User: The target is the late embryogenesis abundant protein from Edaphobacter.

Target sequence: MDLTITHTAIYPTHTVFKSDTHVVGSDKAEDNLYVLANLRVDDPLHLPLFLKDFTATLTTADDQQITTSAAEVKDLPNIYTSFPGLKPLASPPLRRETLISPGTSVEGMVLLQFPITLDVWNHRKSAILNVDLYHGGAFPIAIPFNTKTVSTNFDQ

Starting minibinder: SEARREYFRYSLETAIEMVQENDEDALDRIKEQFYKMLRTGGVDPGDLGVDVDALSAAEFLEFLKELLKKFQ

Structure prediction before any mutation:
């Protein structure tokens, strides 16, 4: 099995949740970073591959590890509604429970969400995407440091 | 052939695992992969004599187990 990340994009978000009260300073804010990785999986063998899961582990500059699972396809419409600027960066997702026929390949987007700022991402030690297979175990691939499209959305 | 038999046995074992590890929400997806598995192995889904789309998860699981016996 051969893994390739053909393209990456990042999309930082900063969301402010308004309070029901008029108390100054009661608003809450969340920082999230969406990482979009286009992944190709090649099956050069005579047996099929069955995709089970996509997880990623971020190691920060201060050695914290943050693990997340890829966004589920069913949640993508809600994510794009919340952050419309994400949609132009996206491509069709690589789905769980996908059969890869022998001698063929599949390609699709893996959308990751980390509860971090862009600054934390820019100073990361590593980000490792793990591709988990039915009957095959997990296979790591590093997300490249040289990124492409960066988009910022400030939601009031 | 021996390769074709190994392909079907491995794929059916994996399909059984996918049905067992997932809830009903994934059933239609797993059935799609089952059809793709059949076509890749040279089997027309129409030749099964069973309406797989109509099967519940439990019925589909039993169908897969019975089908697997042909390749063990």

Reply: The structures and effects discussed here are computed predictions, plausible but unconfirmed by measurement.

User: The first trial is I30K, in the binder's second helix. What happens?

Reply: I30 only grazes target E97. With lysine, the design is predicted to bind far more weakly, and it has no reliable placement on the target. So faint a contact hardly explains this; the isoleucine may support the binder's own fold.

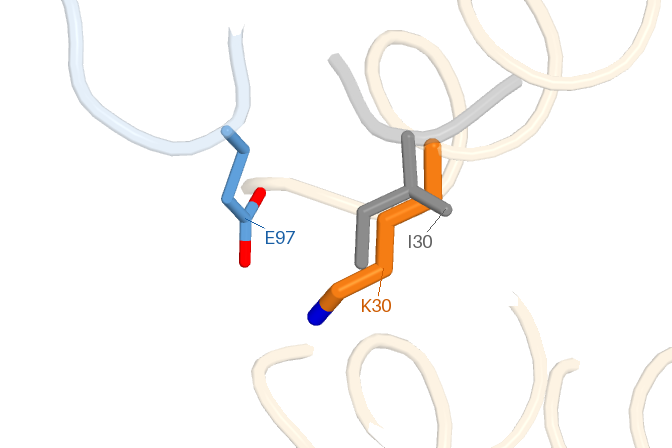
I30K beside target E97, with the old side chain gray, the new one orange and the target residue blue. These views use one predicted model apiece and draw its polar contacts as dashes; the text follows the consensus of the predictions, so the two can differ.

User: What about K36R, further along that helix?

Reply: K36 rests against target L99 and hydrogen-bonds to its backbone. The mutation is a predicted loss. Arginine keeps the bond but loses the packing, suggesting that nonpolar contact with L99 matters.

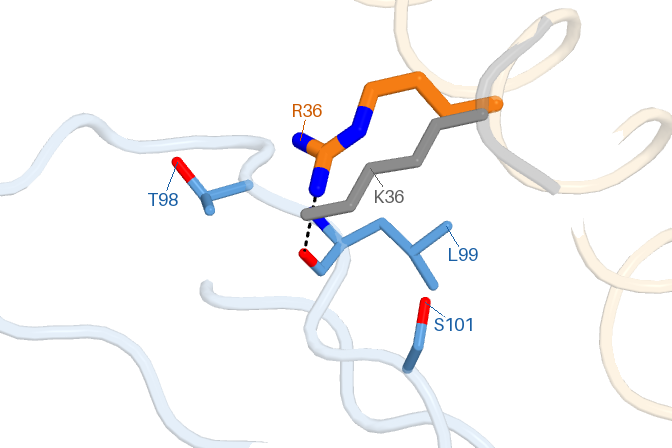
K36R with target T98, L99 and S101.

User: And Q33K, between those positions?

Reply: Q33 lies against target E97, T98 and L99 and hydrogen-bonds to the L99 backbone. Lysine is predicted to be severely damaging. No convincing complex emerges, perhaps because a long, charged side chain cannot reproduce the neutral amide's fit against this strand.

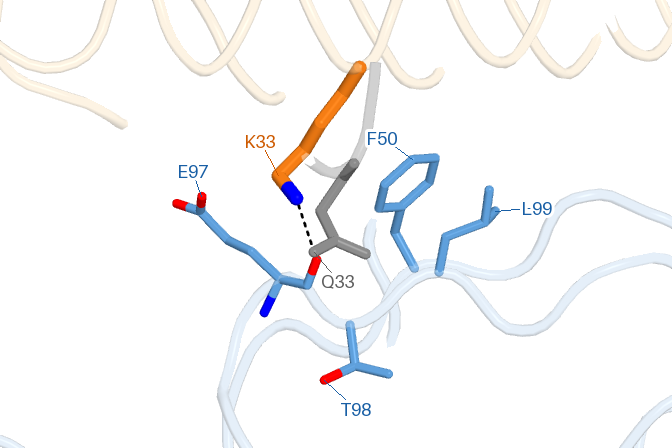
Q33K with target F50, E97, T98 and L99.

User: How does E17D fare in the first helix?

Reply: E17 touches target Y134 and hydrogen-bonds to H135. The mutation is predicted to be tolerated, without improving on the start. Aspartate trades contact with Y134 for H135 and keeps the bond, so a shorter acid seems sufficient.

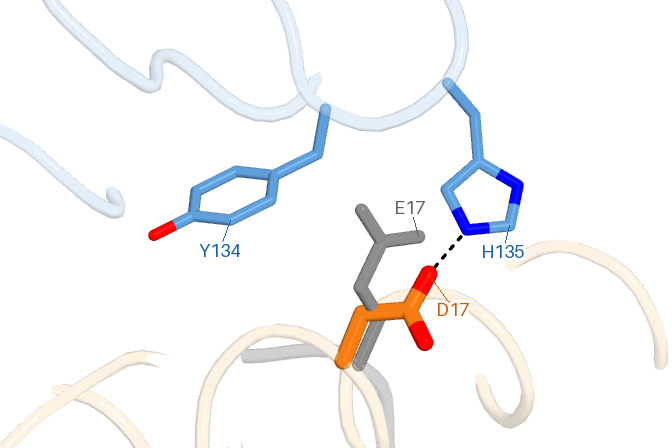
E17D with target Y134 and H135.

User: What does N22L do in the loop between these helices?

Reply: N22 hydrogen-bonds to target Y134. Predicted binding stays about the same. Leucine makes no lasting target contact, while binder I30 settles against target E97, so the bond appears dispensable or compensated.

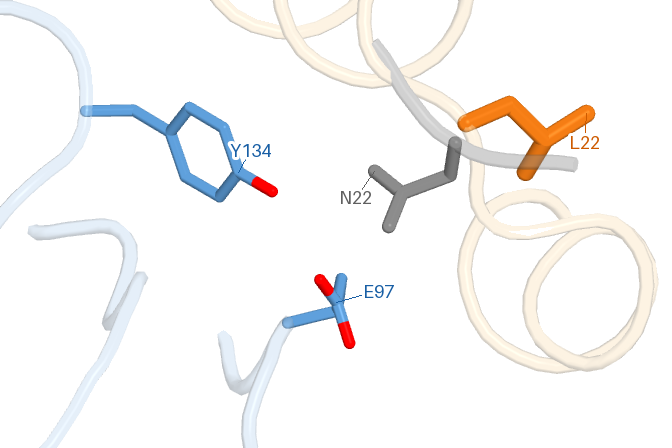
N22L with target E97 and Y134.

User: Back in the second helix, what about K36Q?

Reply: K36 has both packing and a backbone hydrogen bond with target L99. The glutamine variant is predicted to bind worse. It still touches L99 but loses the bond, and its polar side chain probably offers too little hydrophobic surface to compensate.

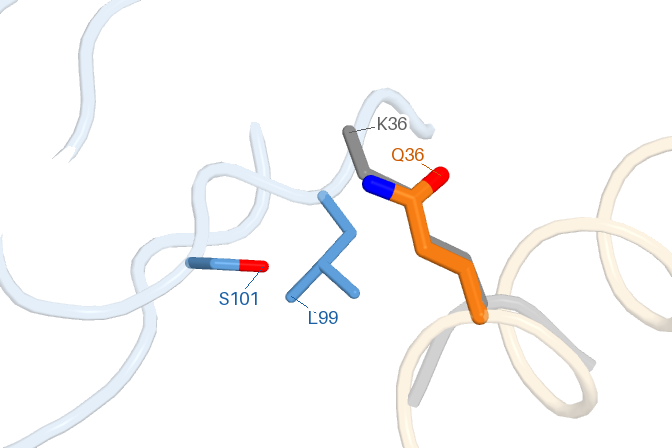
K36Q with target L99 and S101.

User: And N22E in the loop?

Reply: This replaces the amide bonded to target Y134, and weaker binding is predicted. Glutamate preserves that bond but brings a negative charge close to target E97, making repulsion the likely cost.

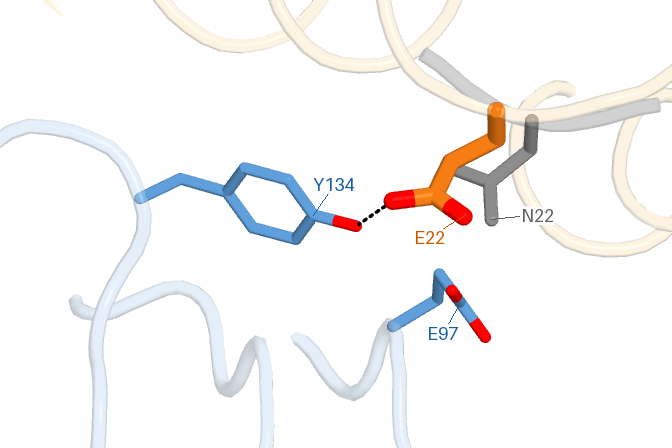
N22E with target E97 and Y134.

User: What happens with Y10H in the first helix?

Reply: Y10 sits against target L47, P48 and H135. The predicted loss is large. Histidine keeps L47 and P48 and bonds to the P48 backbone, but leaves H135, while binder E6 loses its bond to target H46. A more polar ring may suit this largely nonpolar patch poorly.

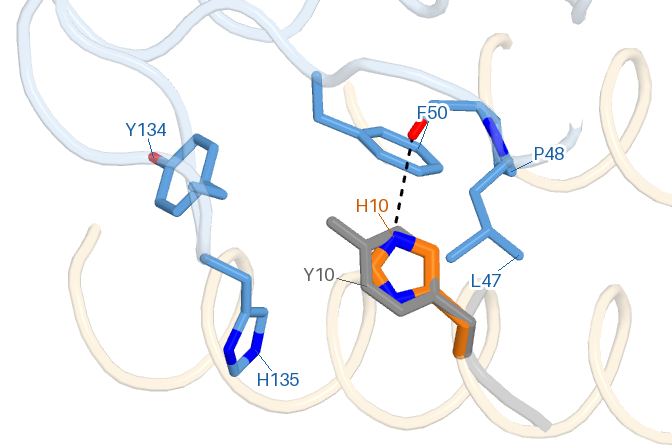
Y10H with target L47, P48, F50, Y134 and H135.

User: How does K36L compare with the running best?

Reply: That is still the starting design, where K36 touches target L99 and bonds to its backbone. Leucine is predicted to be tolerated, with no gain. It retains only the packing, but a better hydrophobic match plausibly offsets the missing bond.

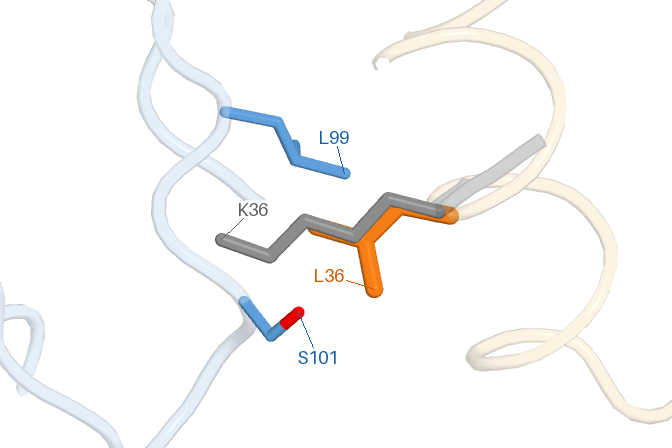
K36L with target L99 and S101.

User: What about Y10V?

Reply: This removes the ring touching target L47, P48 and H135. Predicted binding is essentially unchanged. Valine reaches only P48, so, given the histidine result, nonpolar character may count for more here than size.

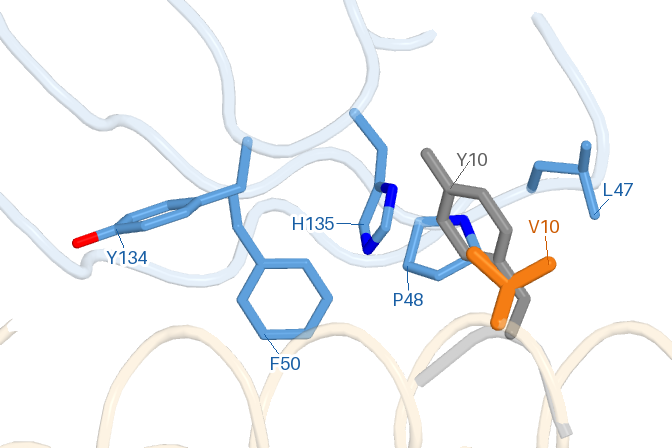
Y10V with target L47, P48, F50, Y134 and H135.

User: And T14P, a helical turn further on?

Reply: T14 nestles against target F50, Y134 and H135. The mutation is predicted to be neutral. Proline keeps those contacts, and binder N22 gains a hydrogen bond to target E97, but binder E6 and Y10 lose contacts around target H46, L47 and H135. These changes may cancel out.

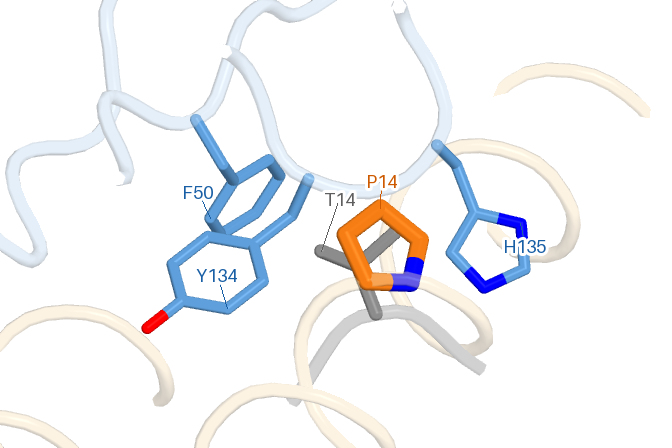
T14P with target F50, Y134 and H135.

User: What does K36Y do?

Reply: It replaces the lysine that lies along target L99 and bonds to its backbone. The design is predicted to bind far worse and finds no dependable bound arrangement. A bulky, rigid ring may not fit where lysine or leucine does.

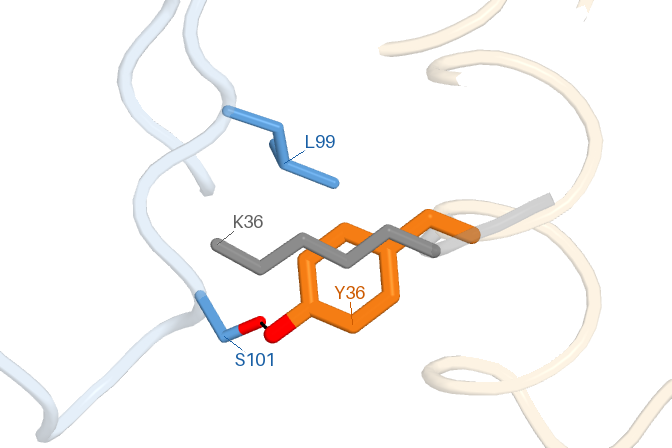
K36Y with target L99 and S101.

User: How about T14I?

Reply: T14 meets the rings of target F50, Y134 and H135. With isoleucine, the design is predicted to bind more tightly and becomes the running best. I14 touches the same rings, probably matching them better with its larger nonpolar surface. Binder N22 gains a hydrogen bond to target E97, while binder E6 loses its bond to target H46.

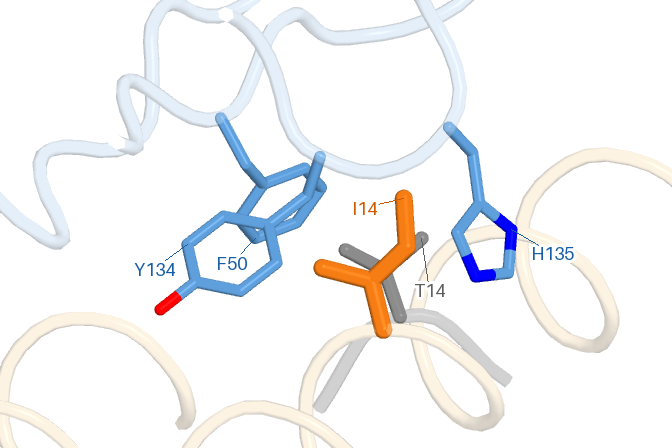
T14I with target F50, Y134 and H135.

User: With I14 carried forward, what does neighbouring A15F do?

Reply: A15 has no persistent contact with the target. The mutation is a predicted gain and joins the running best. Phenylalanine reaches target F50, likely extending the hydrophobic interface enough to outweigh the contacts that binder N22 and Q33 lose with target E97.

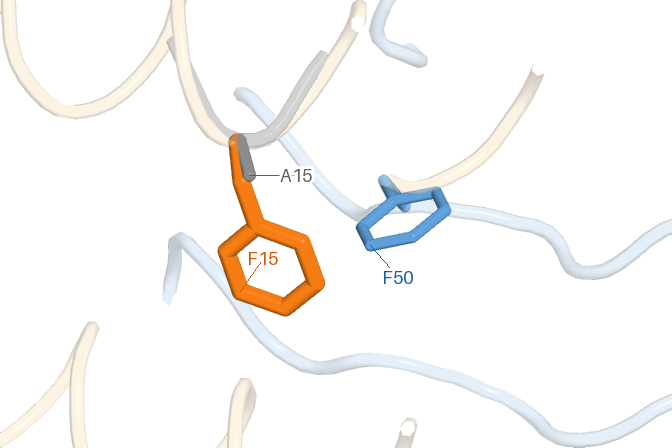
A15F with target F50.

User: On that design, what about M18F in the same helix?

Reply: M18 fits against target F50, E97 and Y134. Phenylalanine is predicted to be strongly damaging. It touches the same residues, but the surroundings rearrange: although some contacts form, binder E21 loses its salt bridge to target K52, and binder Y10 and N22 lose their links to target L47 and Y134, respectively. The site may need methionine's flexibility.

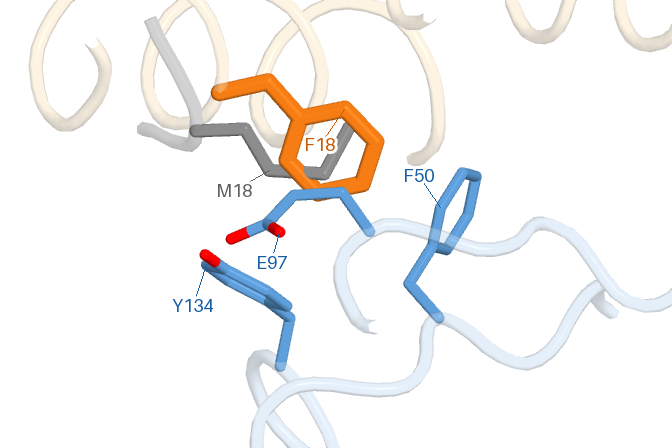
M18F with target F50, E97 and Y134.

User: And R29H in the second helix?

Reply: R29 hydrogen-bonds to target T98 and presses against R95, another positive side chain. Histidine is predicted to be advantageous and enters the running best. It keeps both contacts, touches target E97 and bonds to the R96 backbone. Being mostly neutral, it probably relieves repulsion. Elsewhere, binder D25 forms a salt bridge with target K74, binder E21 loses its bridge to target K52, and binder N22 switches from target Y134 to E97.

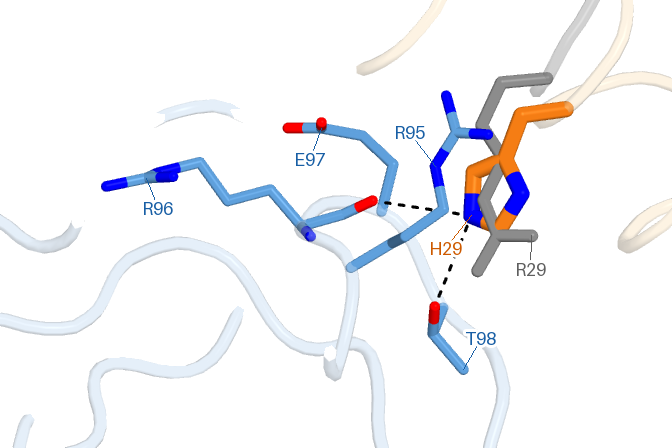
R29H with target R95, R96, E97 and T98.

User: With H29 in place, how does Q33F fare?

Reply: Q33 now touches target T98 and bonds to the L99 backbone. Much weaker binding is predicted. Phenylalanine contacts both residues but cannot make that bond, which is likely important. Binder H29 also loses its bond to target T98, and binder T40 its packing against target S101.

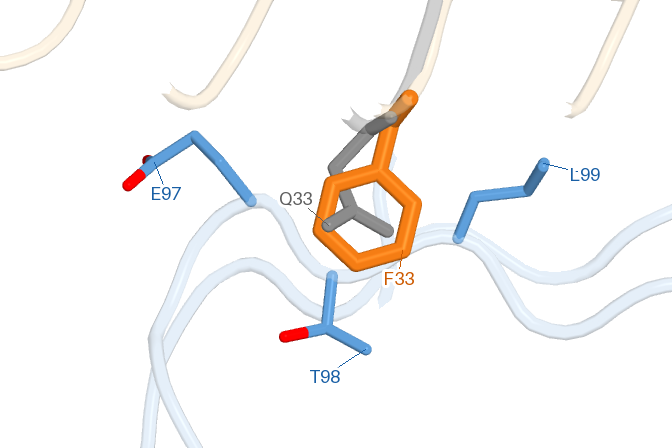
Q33F with target E97, T98 and L99.

User: What about Q33K on this running best?

Reply: The glutamine has the same links to target T98 and L99, and replacing it is again a large predicted loss. The binder cannot be placed with any certainty, reinforcing the inference that this site needs the amide.

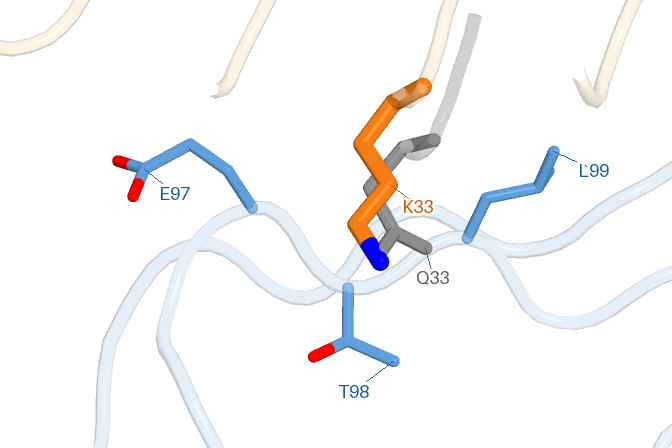
Q33K with target E97, T98 and L99.

User: Which design comes out best overall?

Reply: The one carrying T14I, A15F and R29H. It is predicted to bind far more tightly than the start, and its interface is modelled with confidence.

Final sequence: SEARREYFRYSLEIFIEMVQENDEDALDHIKEQFYKMLRTGGVDPGDLGVDVDALSAAEFLEFLKELLKKFQ

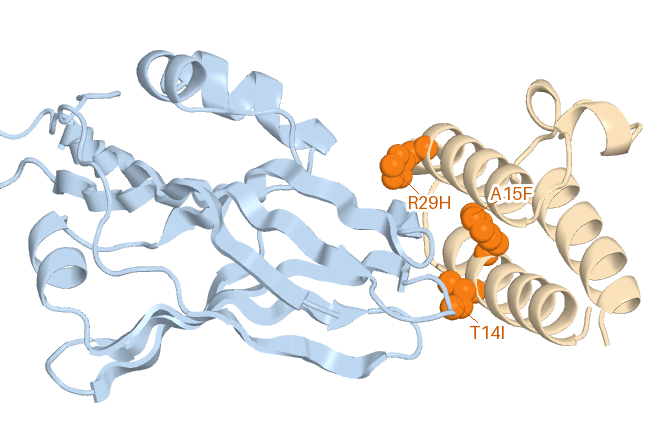
The final complex, with the target pale blue, the binder pale orange and the side chains changed by T14I, A15F and R29H as orange spheres.

User: What does this target want from a binder?

Reply: The predictions favor a hydrophobic face on the first helix: I14, F15 and flexible M18 cover the patch formed by target F50, Y134 and H135. Binder position 10 accepts tyrosine or valine against target P48, and position 17 accepts either acid beside target H135.

On the second helix, they favor hydrogen bonds to the target's backbone, from H29 to target R96 and from Q33 to target L99. Binder position 36 does best with lysine or leucine lying against that same L99.

They disfavor like charges, such as an acid at binder position 22 near target E97 or arginine at 29 near target R95. In the binder, they also argue against histidine at 10, phenylalanine at 18, lysine at 30, lysine or phenylalanine at 33, and arginine, glutamine or especially tyrosine at 36.